The surface that the binder covers is built from helices, strands and loops of one protein chain, so it offers greasy, charged and hydrogen-bonding spots close together. It belongs to the target, a bacterial microcompartment protein that assembles as a homohexamer.

Target sequence: MGDALGLIETQGLVACIEAADAMCKAANVELIGYENVGSGLVTAMVKGDVGAVKAAVESGLEAAQRVGTVVTSLVIARPHNDIQKIVAQYKVTE

The target's helices contribute Leu13, Val14, Ile17, Ala20, Asp21, Cys24 and Lys25. Its strands add Glu30, Leu31, Tyr34, Asn36 and Val42, and its loops Asn28, Val29, Val92 and Thr93. The binder is a nanobody, which grips mainly through three loops, CDR1, CDR2 and CDR3.

Starting binder sequence: QVQLVESGGGLVQAGGSLRLSCAASGSTSGILEMGWYRQAPGKQRELVAAIVPGVGTAYADSVKGRFTLSRDNAKNTVYLQMNSLKPEDTAVYYCNVLQAKKYWGQGTQVTVSS

Predicted structure:
């Protein structure tokens, strides 16, 4: 386990696509994909080195906020045991 | 690597219709997103419509109800049906495919006269 994880959750897919585009342009990160979490919420997820992921999420947040609503943004430097905490966090907010 | 071929642009009167197509070829497995962006002179490129497999289809507010994006999975082709066209829809329309990176077509001009 080495790759940091970055997430941006938006209201609707349009803002999420804008977030993902900006994240990938801003830093050397890999888009893992999109997840539809229900109730109109969509999450974009990236991985990479922690510095790259932090820069990507910062840029993605700004881009998504220009076109829509960001519900959550999160960077996890070592997601080994934190994946369940993220899933539980999203389950509570649904 | 993915190669994109766009077609279907042109000149049309306001209220008219056009159908854009974009065929993807090459290494097309693992596509995360396919769609269309557009750029008018002096403006930033903006999302028009995109399909994200397993998640849904997104449309810009300015085109909802007028444009329909569809995909032919067997041909790796997306179609943008543009109805009720307005002069403000005039732009170069770019096909876009996302895998590990974004791939772009060369663009096709759509001009809507009043």
């Amino acid at each position: 386990m080495g790759d940091a994880l970055g997430l941006i959750e938006t209201q609707g897919l349009v803002a999420c696509i804008e977030a993902a585009d900006a994240m990938c342009k801003a830093a050397n990160v890999e888009l893992i994909g999109y997840e539809n979490v229900g109730s109109g919420l969509v999450t974009a997820m990236v991985k990479g080195d922690v510095g790259a992921v932090k820069a990507a999420v910062e840029s993605g947040l700004e881009a998504a906020q220009r076109v829509g609503t960001v519900v959550t943004s999160l960077v996890i430097a070592r997601p080994h045991n934190d994946i369940q905490k993220i899933v539980a966090q999203y389950k509570v907010t649904e | 690597q993915v190669q994109l071929v766009e077609s279907g642009g042109g000149l049309v009167q306001a209220g008219g219709s056009l159908r854009l197509s974009c065929a993807a070829s090459g290494s097309t497995s693992g596509i995360l997103e396919m769609g269309w962006y557009r750029q008018a002179p002096g403006k930033q490129r903006e999302l028009v419509a995109a399909i994200v497999p397993g998640v849904g289809t997104a449309y810009a507010d300015s085109v909802k109800g007028r444009f329909t994006l569809s995909r032919d999975n067997a041909k790796n082709t997306v179609y943008l049906q543009m109805n009720s066209l307005k002069p403000e829809d005039t732009a170069v329309y770019y096909c876009n495919v996302l895998q590990a990176k974004k791939y772009w077509g060369q663009g096709t001009q759509v001009t809507v006269s009043s």

Structures and verdicts on binding alike come from computation, not from the bench. The starting binder has no reliable modelled pose, so its contacts are unknown at first. At each step, substitutions are made in the parent sequence, meaning the best so far.

The first step combines E33L in CDR1, which swaps an acid for a greasy side chain, with A58V in CDR2, which adds a little bulk. What Glu33 and Ala58 touch is unknown. Is this pair likely to be harmful to binding?

Result: Yes, likely harmful; predicted binding is worse, and the parent sequence stays. The variant has no trustworthy pose either, so contacts cannot explain the drop or divide the blame.

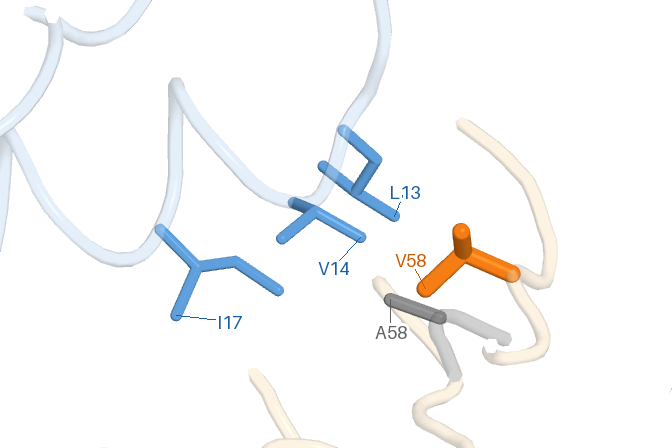
Close-up of A58V with the target's Leu13, Val14 and Ile17; the old side chain is gray, the new one orange and the target's residues blue. These views use one predicted model apiece and draw its polar contacts as dashes; some don't hold up in repeat predictions, and the text doesn't count them.

The next step makes three substitutions: L32R puts a positive charge in CDR1, while V55A trims and T57V greases CDR2. The old contacts are again unknown. Say whether the trio raises predicted binding.

Result: It doesn't; it is predicted to lower it, and the parent sequence is kept. With no dependable pose before or after, the cause stays open among the three.

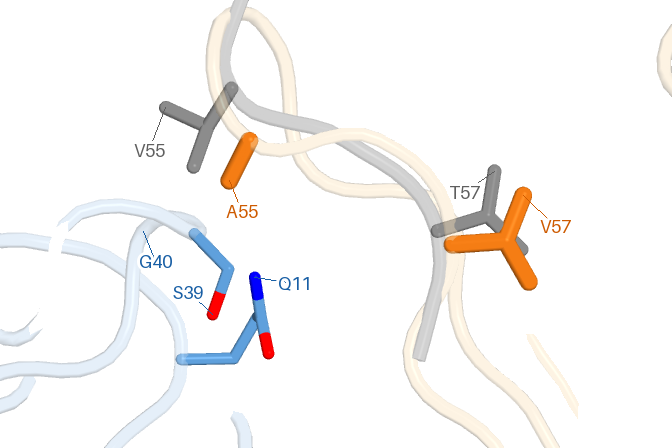
Close-up of V55A and T57V, the old binder laid onto the new pose, with the target's Gln11, Ser39 and Gly40.

Now a single substitution, V52A, shortens a greasy CDR2 side chain whose contacts are not yet known. Assuming the variant were built, would it beat the parent sequence at binding the target?

Result: Probably not; it is expected to fall short, and Val52 stays. No reliable pose shows why, though a smaller side chain generally offers less nonpolar surface to bury.

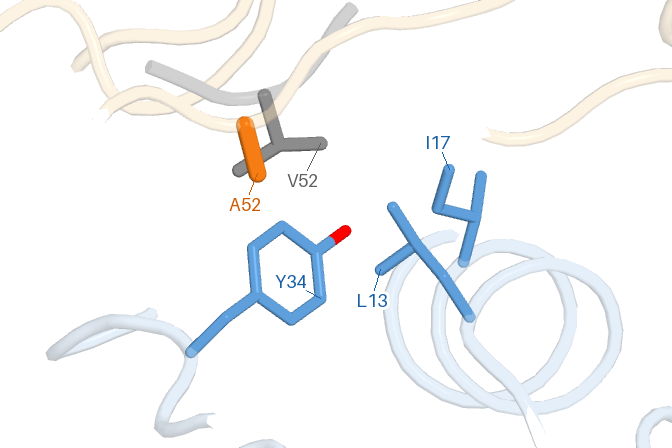
Close-up of V52A with the target's Leu13, Ile17 and Tyr34.

This step joins L32A in CDR1, G54T in CDR2 and A100R in CDR3: one side chain shrinks, one gains a hydroxyl, one gains length and positive charge. The old residues' contacts are unknown. Does the variant lose affinity for the target?

Result: No, it is predicted to gain affinity, and it becomes the new parent sequence. A confident pose now appears. Ala32 packs against the target's Val92, Arg100 only brushes Cys24, and Thr54 has no lasting contact. Credit belongs to the trio, since nothing separates its members.

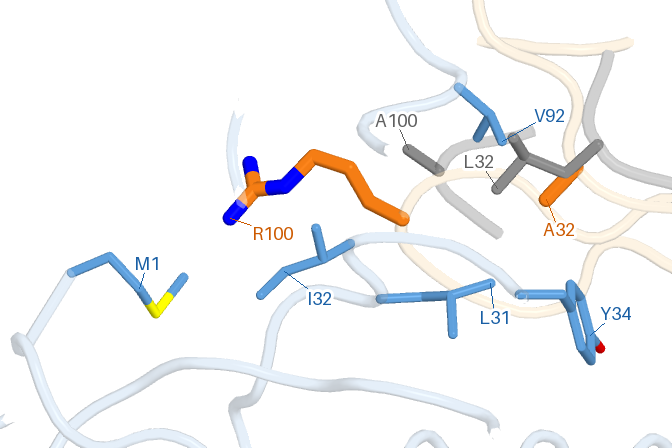
Close-up of L32A and A100R with the target's Met1, Leu31, Ile32, Tyr34 and Val92.

With a pose in hand, old contacts can be read. The binder's Glu33 packs on the target's Ile17 and hydrogen-bonds to Tyr34; Lys102, in CDR3, packs on Asp21 and forms a salt bridge with it. E33Q removes the acid's charge and K102F replaces the lysine with an aromatic ring. Does the pair weaken predicted binding?

Result: No, binding looks about the same, and the parent sequence is retained. Gln33 keeps both of Glu33's contacts. Phe102 gives up the salt bridge but packs on Ala20, Asp21 and Cys24, so nonpolar contact may roughly repay the lost charge pairing.

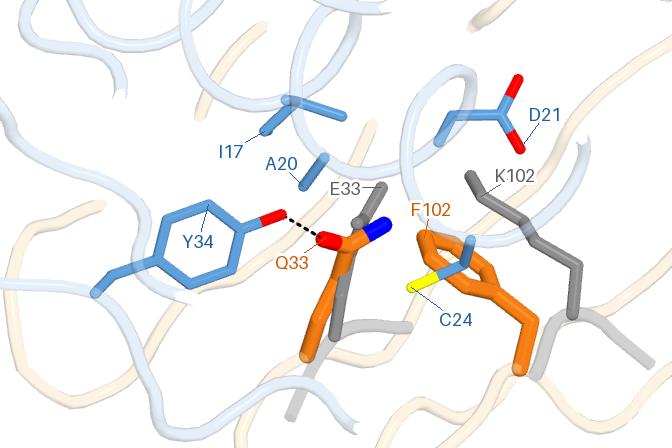
Close-up of K102F and E33Q with the target's Ile17, Ala20, Asp21, Cys24 and Tyr34.

E33Q is then made alone, in the same parent sequence, where Glu33 touches Ile17 and Tyr34 as before. Is it likely to be harmful to binding?

Result: No, likely neutral; the prediction barely moves, and Glu33 stays. Gln33 holds the hydrogen bond to the target's Tyr34 but loses the packing on Ile17. The uncharged amide can evidently still serve as a polar partner here.

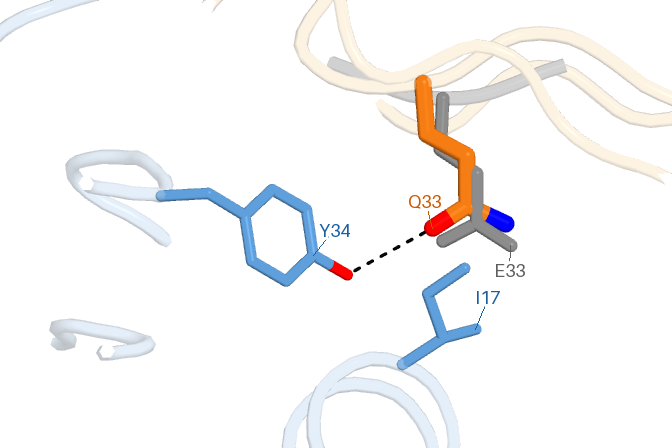
Close-up of E33Q with the target's Ile17 and Tyr34.

Three CDR2 substitutions come together: A50I, V55L and T57R, all to larger side chains. In the parent sequence Val55 packs on the target's Leu13 and Tyr34, while Ala50 grazes Ile17 and Thr57 grazes Leu13. Say whether the trio raises predicted binding.

Result: It doesn't; it is predicted to lower it by a large margin, and the parent sequence stands. The confident pose is gone. Added bulk may crowd this contact area, but the trio does not show which residue matters most.

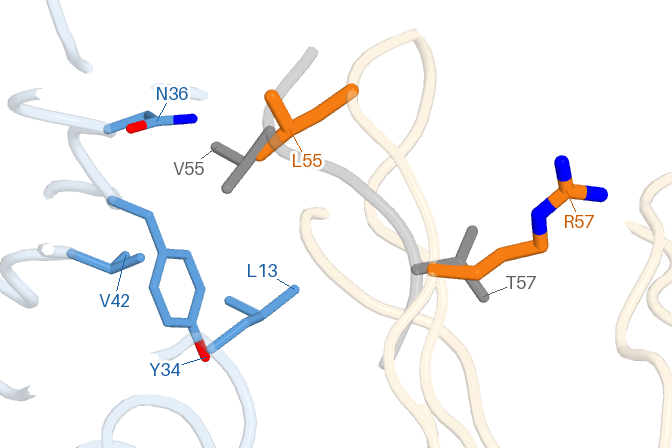
Close-up of V55L and T57R, the variant laid onto the earlier design's pose, with the target's Leu13, Tyr34, Asn36 and Val42.

Ala58, in CDR2, packs on the target's Leu13 and Val14. A58I alone puts a much larger greasy side chain there. Assuming the variant were built, would it beat the parent sequence?

Result: Probably not; it is expected to fall far short, and Ala58 remains. No reliable pose survives. As the chemistry stays nonpolar, size is the likely problem: the spot seems to have little room beyond a methyl group.

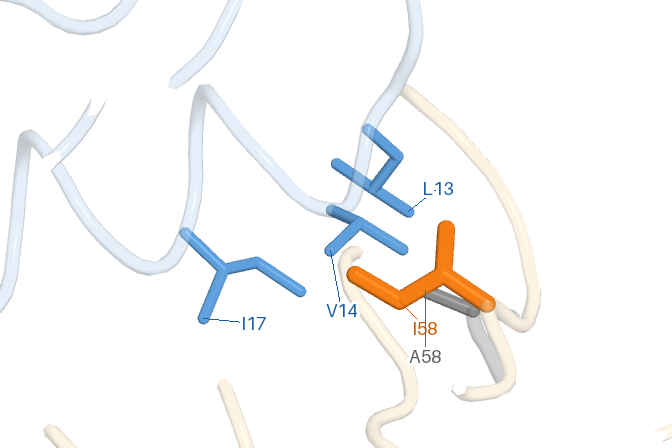
Close-up of A58I, the variant laid onto the earlier design's pose, with the target's Leu13, Val14 and Ile17.

This step brings G56D and T57K into CDR2 and L98I into CDR3. Gly56 and Thr57 each lightly touch the target's Leu13, and Leu98 packs on Leu31. Does the variant lose affinity for the target?

Result: Yes, affinity is predicted to be lost, and the parent sequence carries on. The pose is no longer dependable. Placing charged groups near greasy Leu13 could be part of it, but the three changes cannot be told apart.

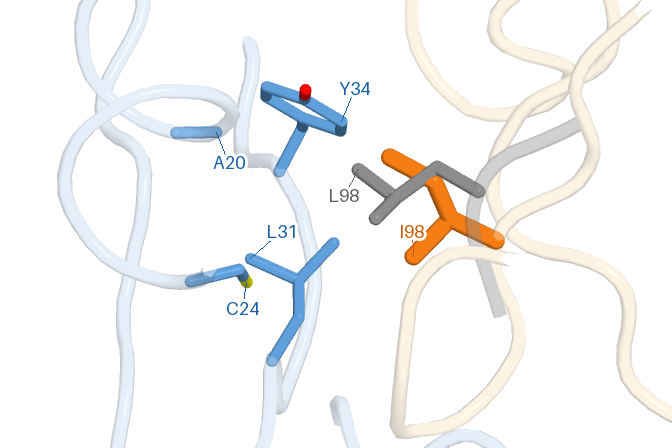
Close-up of L98I with the target's Ala20, Cys24, Leu31 and Tyr34.

V55D and A58I now change two CDR2 residues that both pack on the target's Leu13, with Val55 also on Tyr34 and Ala58 also on Val14. Does the pair weaken predicted binding?

Result: Yes, it does, and heavily; the parent sequence is unchanged. A confident pose is missing again. A58I alone was already predicted to be very damaging, so the extra effect of an acid at 55 cannot be read from this pair.

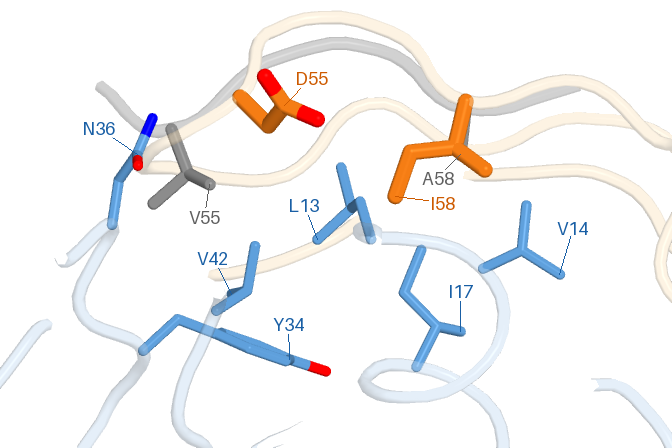
Close-up of V55D and A58I, the variant laid onto the earlier design's pose, with the target's Leu13, Val14, Ile17, Tyr34, Asn36 and Val42.

A32P places a rigid residue in CDR1, where Ala32 packs on the target's Val92; L98F puts a larger ring in CDR3, where Leu98 packs on Leu31. Is this pair likely to be harmful to binding?

Result: Yes, likely very harmful, and neither substitution is adopted. The model offers no trustworthy pose. Proline's stiffness or phenylalanine's size could each disturb a loop, and the pair leaves that undecided.

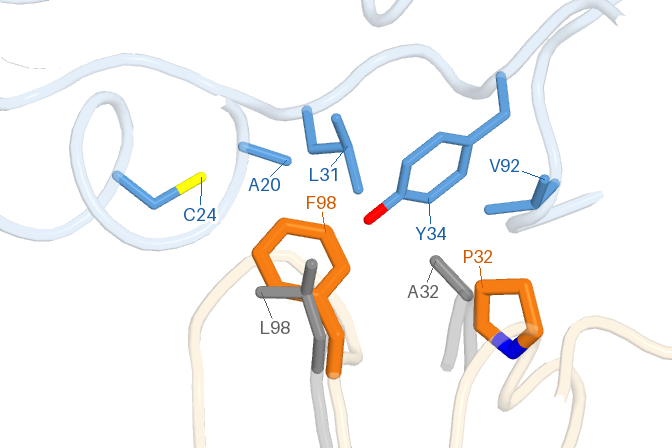
Close-up of L98F and A32P, the variant laid onto the earlier design's pose, with the target's Ala20, Cys24, Leu31, Tyr34 and Val92.

Two glycines give way to larger residues: G30Y in CDR1, where Gly30 skims the target's Val92 and Thr93, and G56N in CDR2, where Gly56 skims Leu13. Say whether the pair raises predicted binding.

Result: It doesn't; a large drop is predicted, and both glycines stay. The pose loses its reliability. Side chains where there were none may crowd the contact or stiffen the loops, though the share of each is unknown.

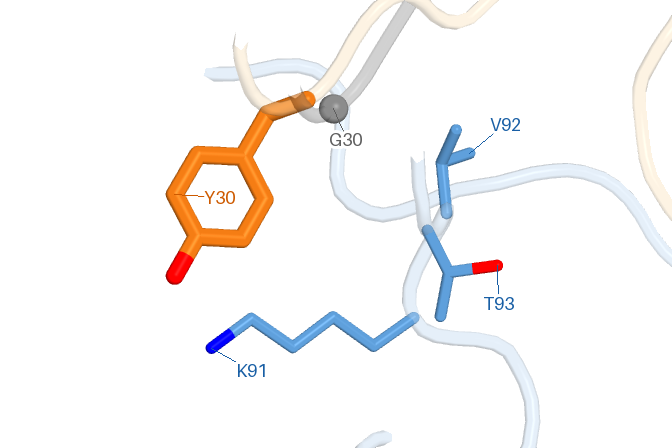
Close-up of G30Y with the target's Lys91, Val92 and Thr93.

V55P replaces the CDR2 valine that packs on the target's Leu13 and Tyr34, and R100F replaces the CDR3 arginine that lightly touches Cys24. Assuming the variant were built, would it beat the parent sequence?

Result: Probably not; it is expected to fall far short, so Val55 and Arg100 are kept. No confident pose remains. Proline's rigidity and the loss of arginine's charge are both plausible causes, and nothing here separates them.

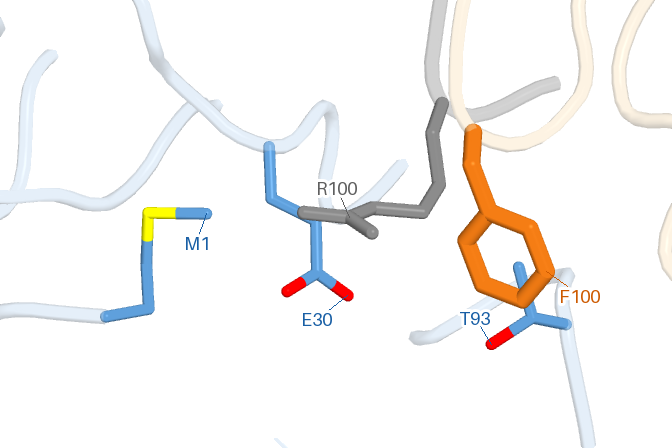
Close-up of R100F, the variant laid onto the earlier design's pose, with the target's Met1, Glu30 and Thr93.

K102H tests the CDR3 lysine by itself. Lys102 packs on the target's Asp21 and pairs with its charge. Does the variant lose affinity for the target?

Result: Yes, affinity is predicted to be lost, and Lys102 stays. The pose becomes unreliable. Histidine is shorter and usually mostly uncharged near neutral pH, so it is probably a weaker partner for the aspartate.

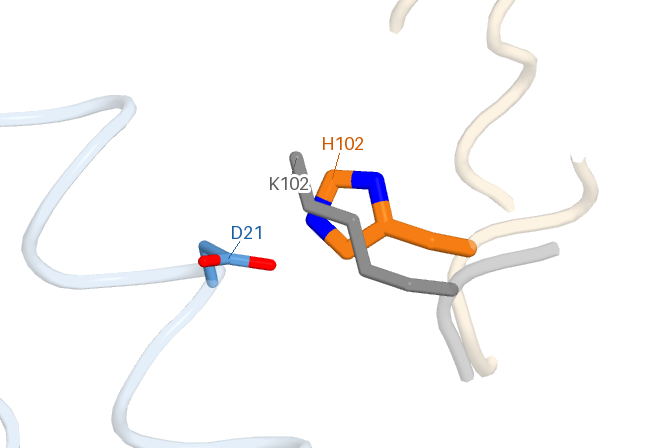
Close-up of K102H with the target's Asp21.

L98A cuts back the CDR3 leucine that packs on the target's Leu31. Does this substitution weaken predicted binding?

Result: No, it is predicted to strengthen it, and Ala98 enters the parent sequence. Ala98 only grazes Leu31, and Glu33 no longer packs on Ile17. Elsewhere, the binder's Tyr37 now packs on the target's Asp21, and Val55 on Asn36 and Val42. A smaller residue at 98 may let its neighbors settle closer.

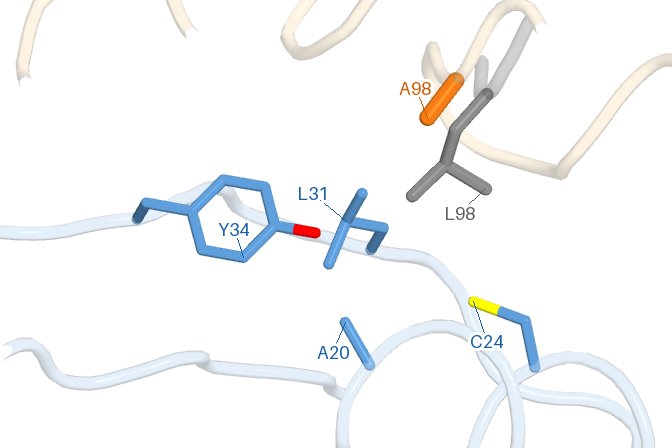
Close-up of L98A with the target's Ala20, Cys24, Leu31 and Tyr34.

Two positive charges are added: T57R in CDR2, where Thr57 brushes the target's Leu13, and Q99K in CDR3, where Gln99 brushes Leu31. Is this pair likely to be harmful to binding?

Result: No, likely beneficial, and both are carried forward. Arg57 still only brushes Leu13, and Lys99 has no lasting contact, so their own contacts do not explain the predicted gain. Nearby, Thr54 now hydrogen-bonds to the backbone of the target's Tyr34, while Val55 stops packing on that residue.

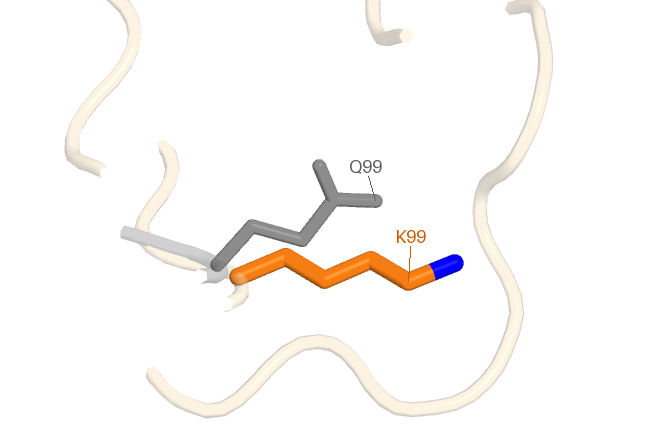
Close-up of Q99K, with no target residue near enough to be drawn.

K102F returns, this time alone and in the improved parent sequence. Lys102 packs on the target's Asp21 and Cys24 and keeps its salt bridge to Asp21. Say whether the substitution raises predicted binding.

Result: It doesn't; it is predicted to lower it, and Lys102 is kept. Phe102 packs on Ala20, Asp21 and Cys24, but the salt bridge is gone. With Glu33 in place, the added nonpolar contact probably does not cover that loss.

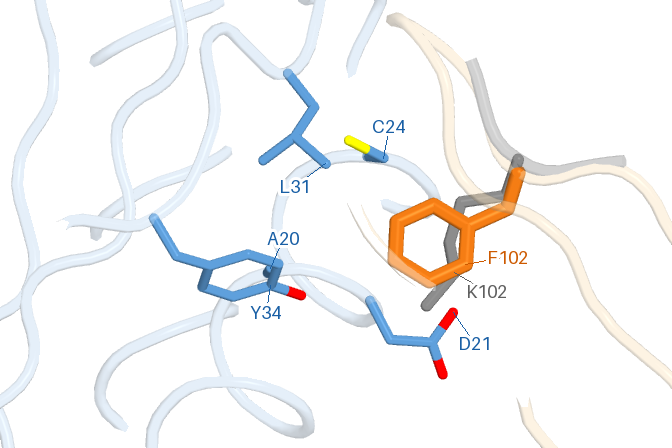
Close-up of K102F with the target's Ala20, Asp21, Cys24, Leu31 and Tyr34.

E33Q and K102F are paired once more, now in this later parent sequence. Glu33 hydrogen-bonds to the target's Tyr34, and Lys102 has the contacts just described. Assuming the variant were built, would it beat the parent sequence?

Result: Most likely, yes; predicted binding improves, and both substitutions are adopted. Phe102 makes the same contacts as when introduced alone, whereas Gln33 keeps the bond to Tyr34 and also packs on Ile17. A neutral side chain may suit that mixed spot better than an acid once Phe102 is present. Gln33 alone is untested in this parent sequence.

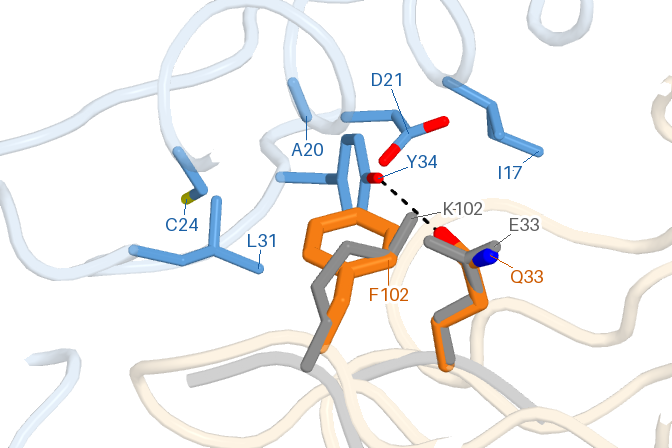
Close-up of K102F and E33Q with the target's Ile17, Ala20, Asp21, Cys24, Leu31 and Tyr34.

This last variant is the overall best, predicted to bind far better than the starting binder, with a confident modelled interface.

Final binder sequence: QVQLVESGGGLVQAGGSLRLSCAASGSTSGIAQMGWYRQAPGKQRELVAAIVPTVGRAYADSVKGRFTLSRDNAKNTVYLQMNSLKPEDTAVYYCNVAKRKFYWGQGTQVTVSS

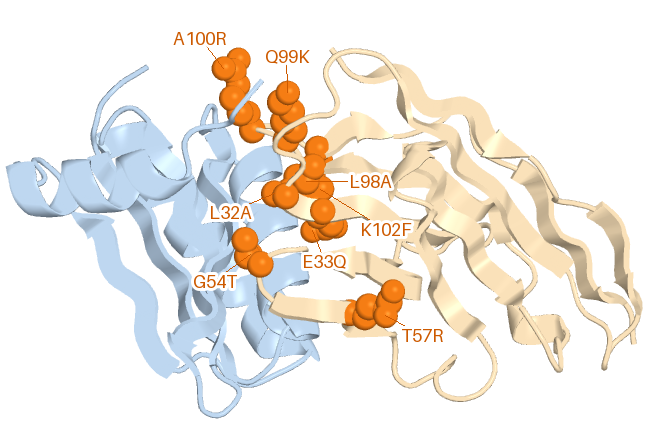
The whole final complex, with the target pale blue, the binder pale orange and the side chains that differ from the start shown as orange spheres.

What does this target want from a binder? The predictions favor a compact, greasy CDR2 against the target's helix and strands. Val52 packs on Leu13, Ile17 and Tyr34, Val55 on Leu13, Asn36 and Val42, and Ala58 on Leu13. Position 58 should stay small: isoleucine alone is predicted to be very costly. Trimming Val52 also looks unfavorable. Every replacement tried at Val55 did poorly, but always in company, so that lesson is softer. Thr54 adds a hydrogen bond to Tyr34's backbone.

In CDR1, a neutral polar residue at 33 suits Tyr34 and Ile17, and small Ala32 fits beside Tyr34. Ser29 hydrogen-bonds to the backbone of Thr93.

In CDR3, small Ala98 is favored over leucine. Positive side chains fit at 99 to 101: Lys99 packs on Val92, Arg100 on the acidic Glu30, and Lys101 hydrogen-bonds to Asn28 and to Val29's backbone. Position 102 depends on its partner, with phenylalanine favored beside Gln33, lysine beside Glu33, and histidine poor in the one setting tried.

The predictions also advise against bulk at Gly30 and Gly56 and proline at 32 or 55, with the doubt that combined substitutions leave. One untested weak point is the binder's Arg45, which sits near the target's Lys25, where like charges should repel.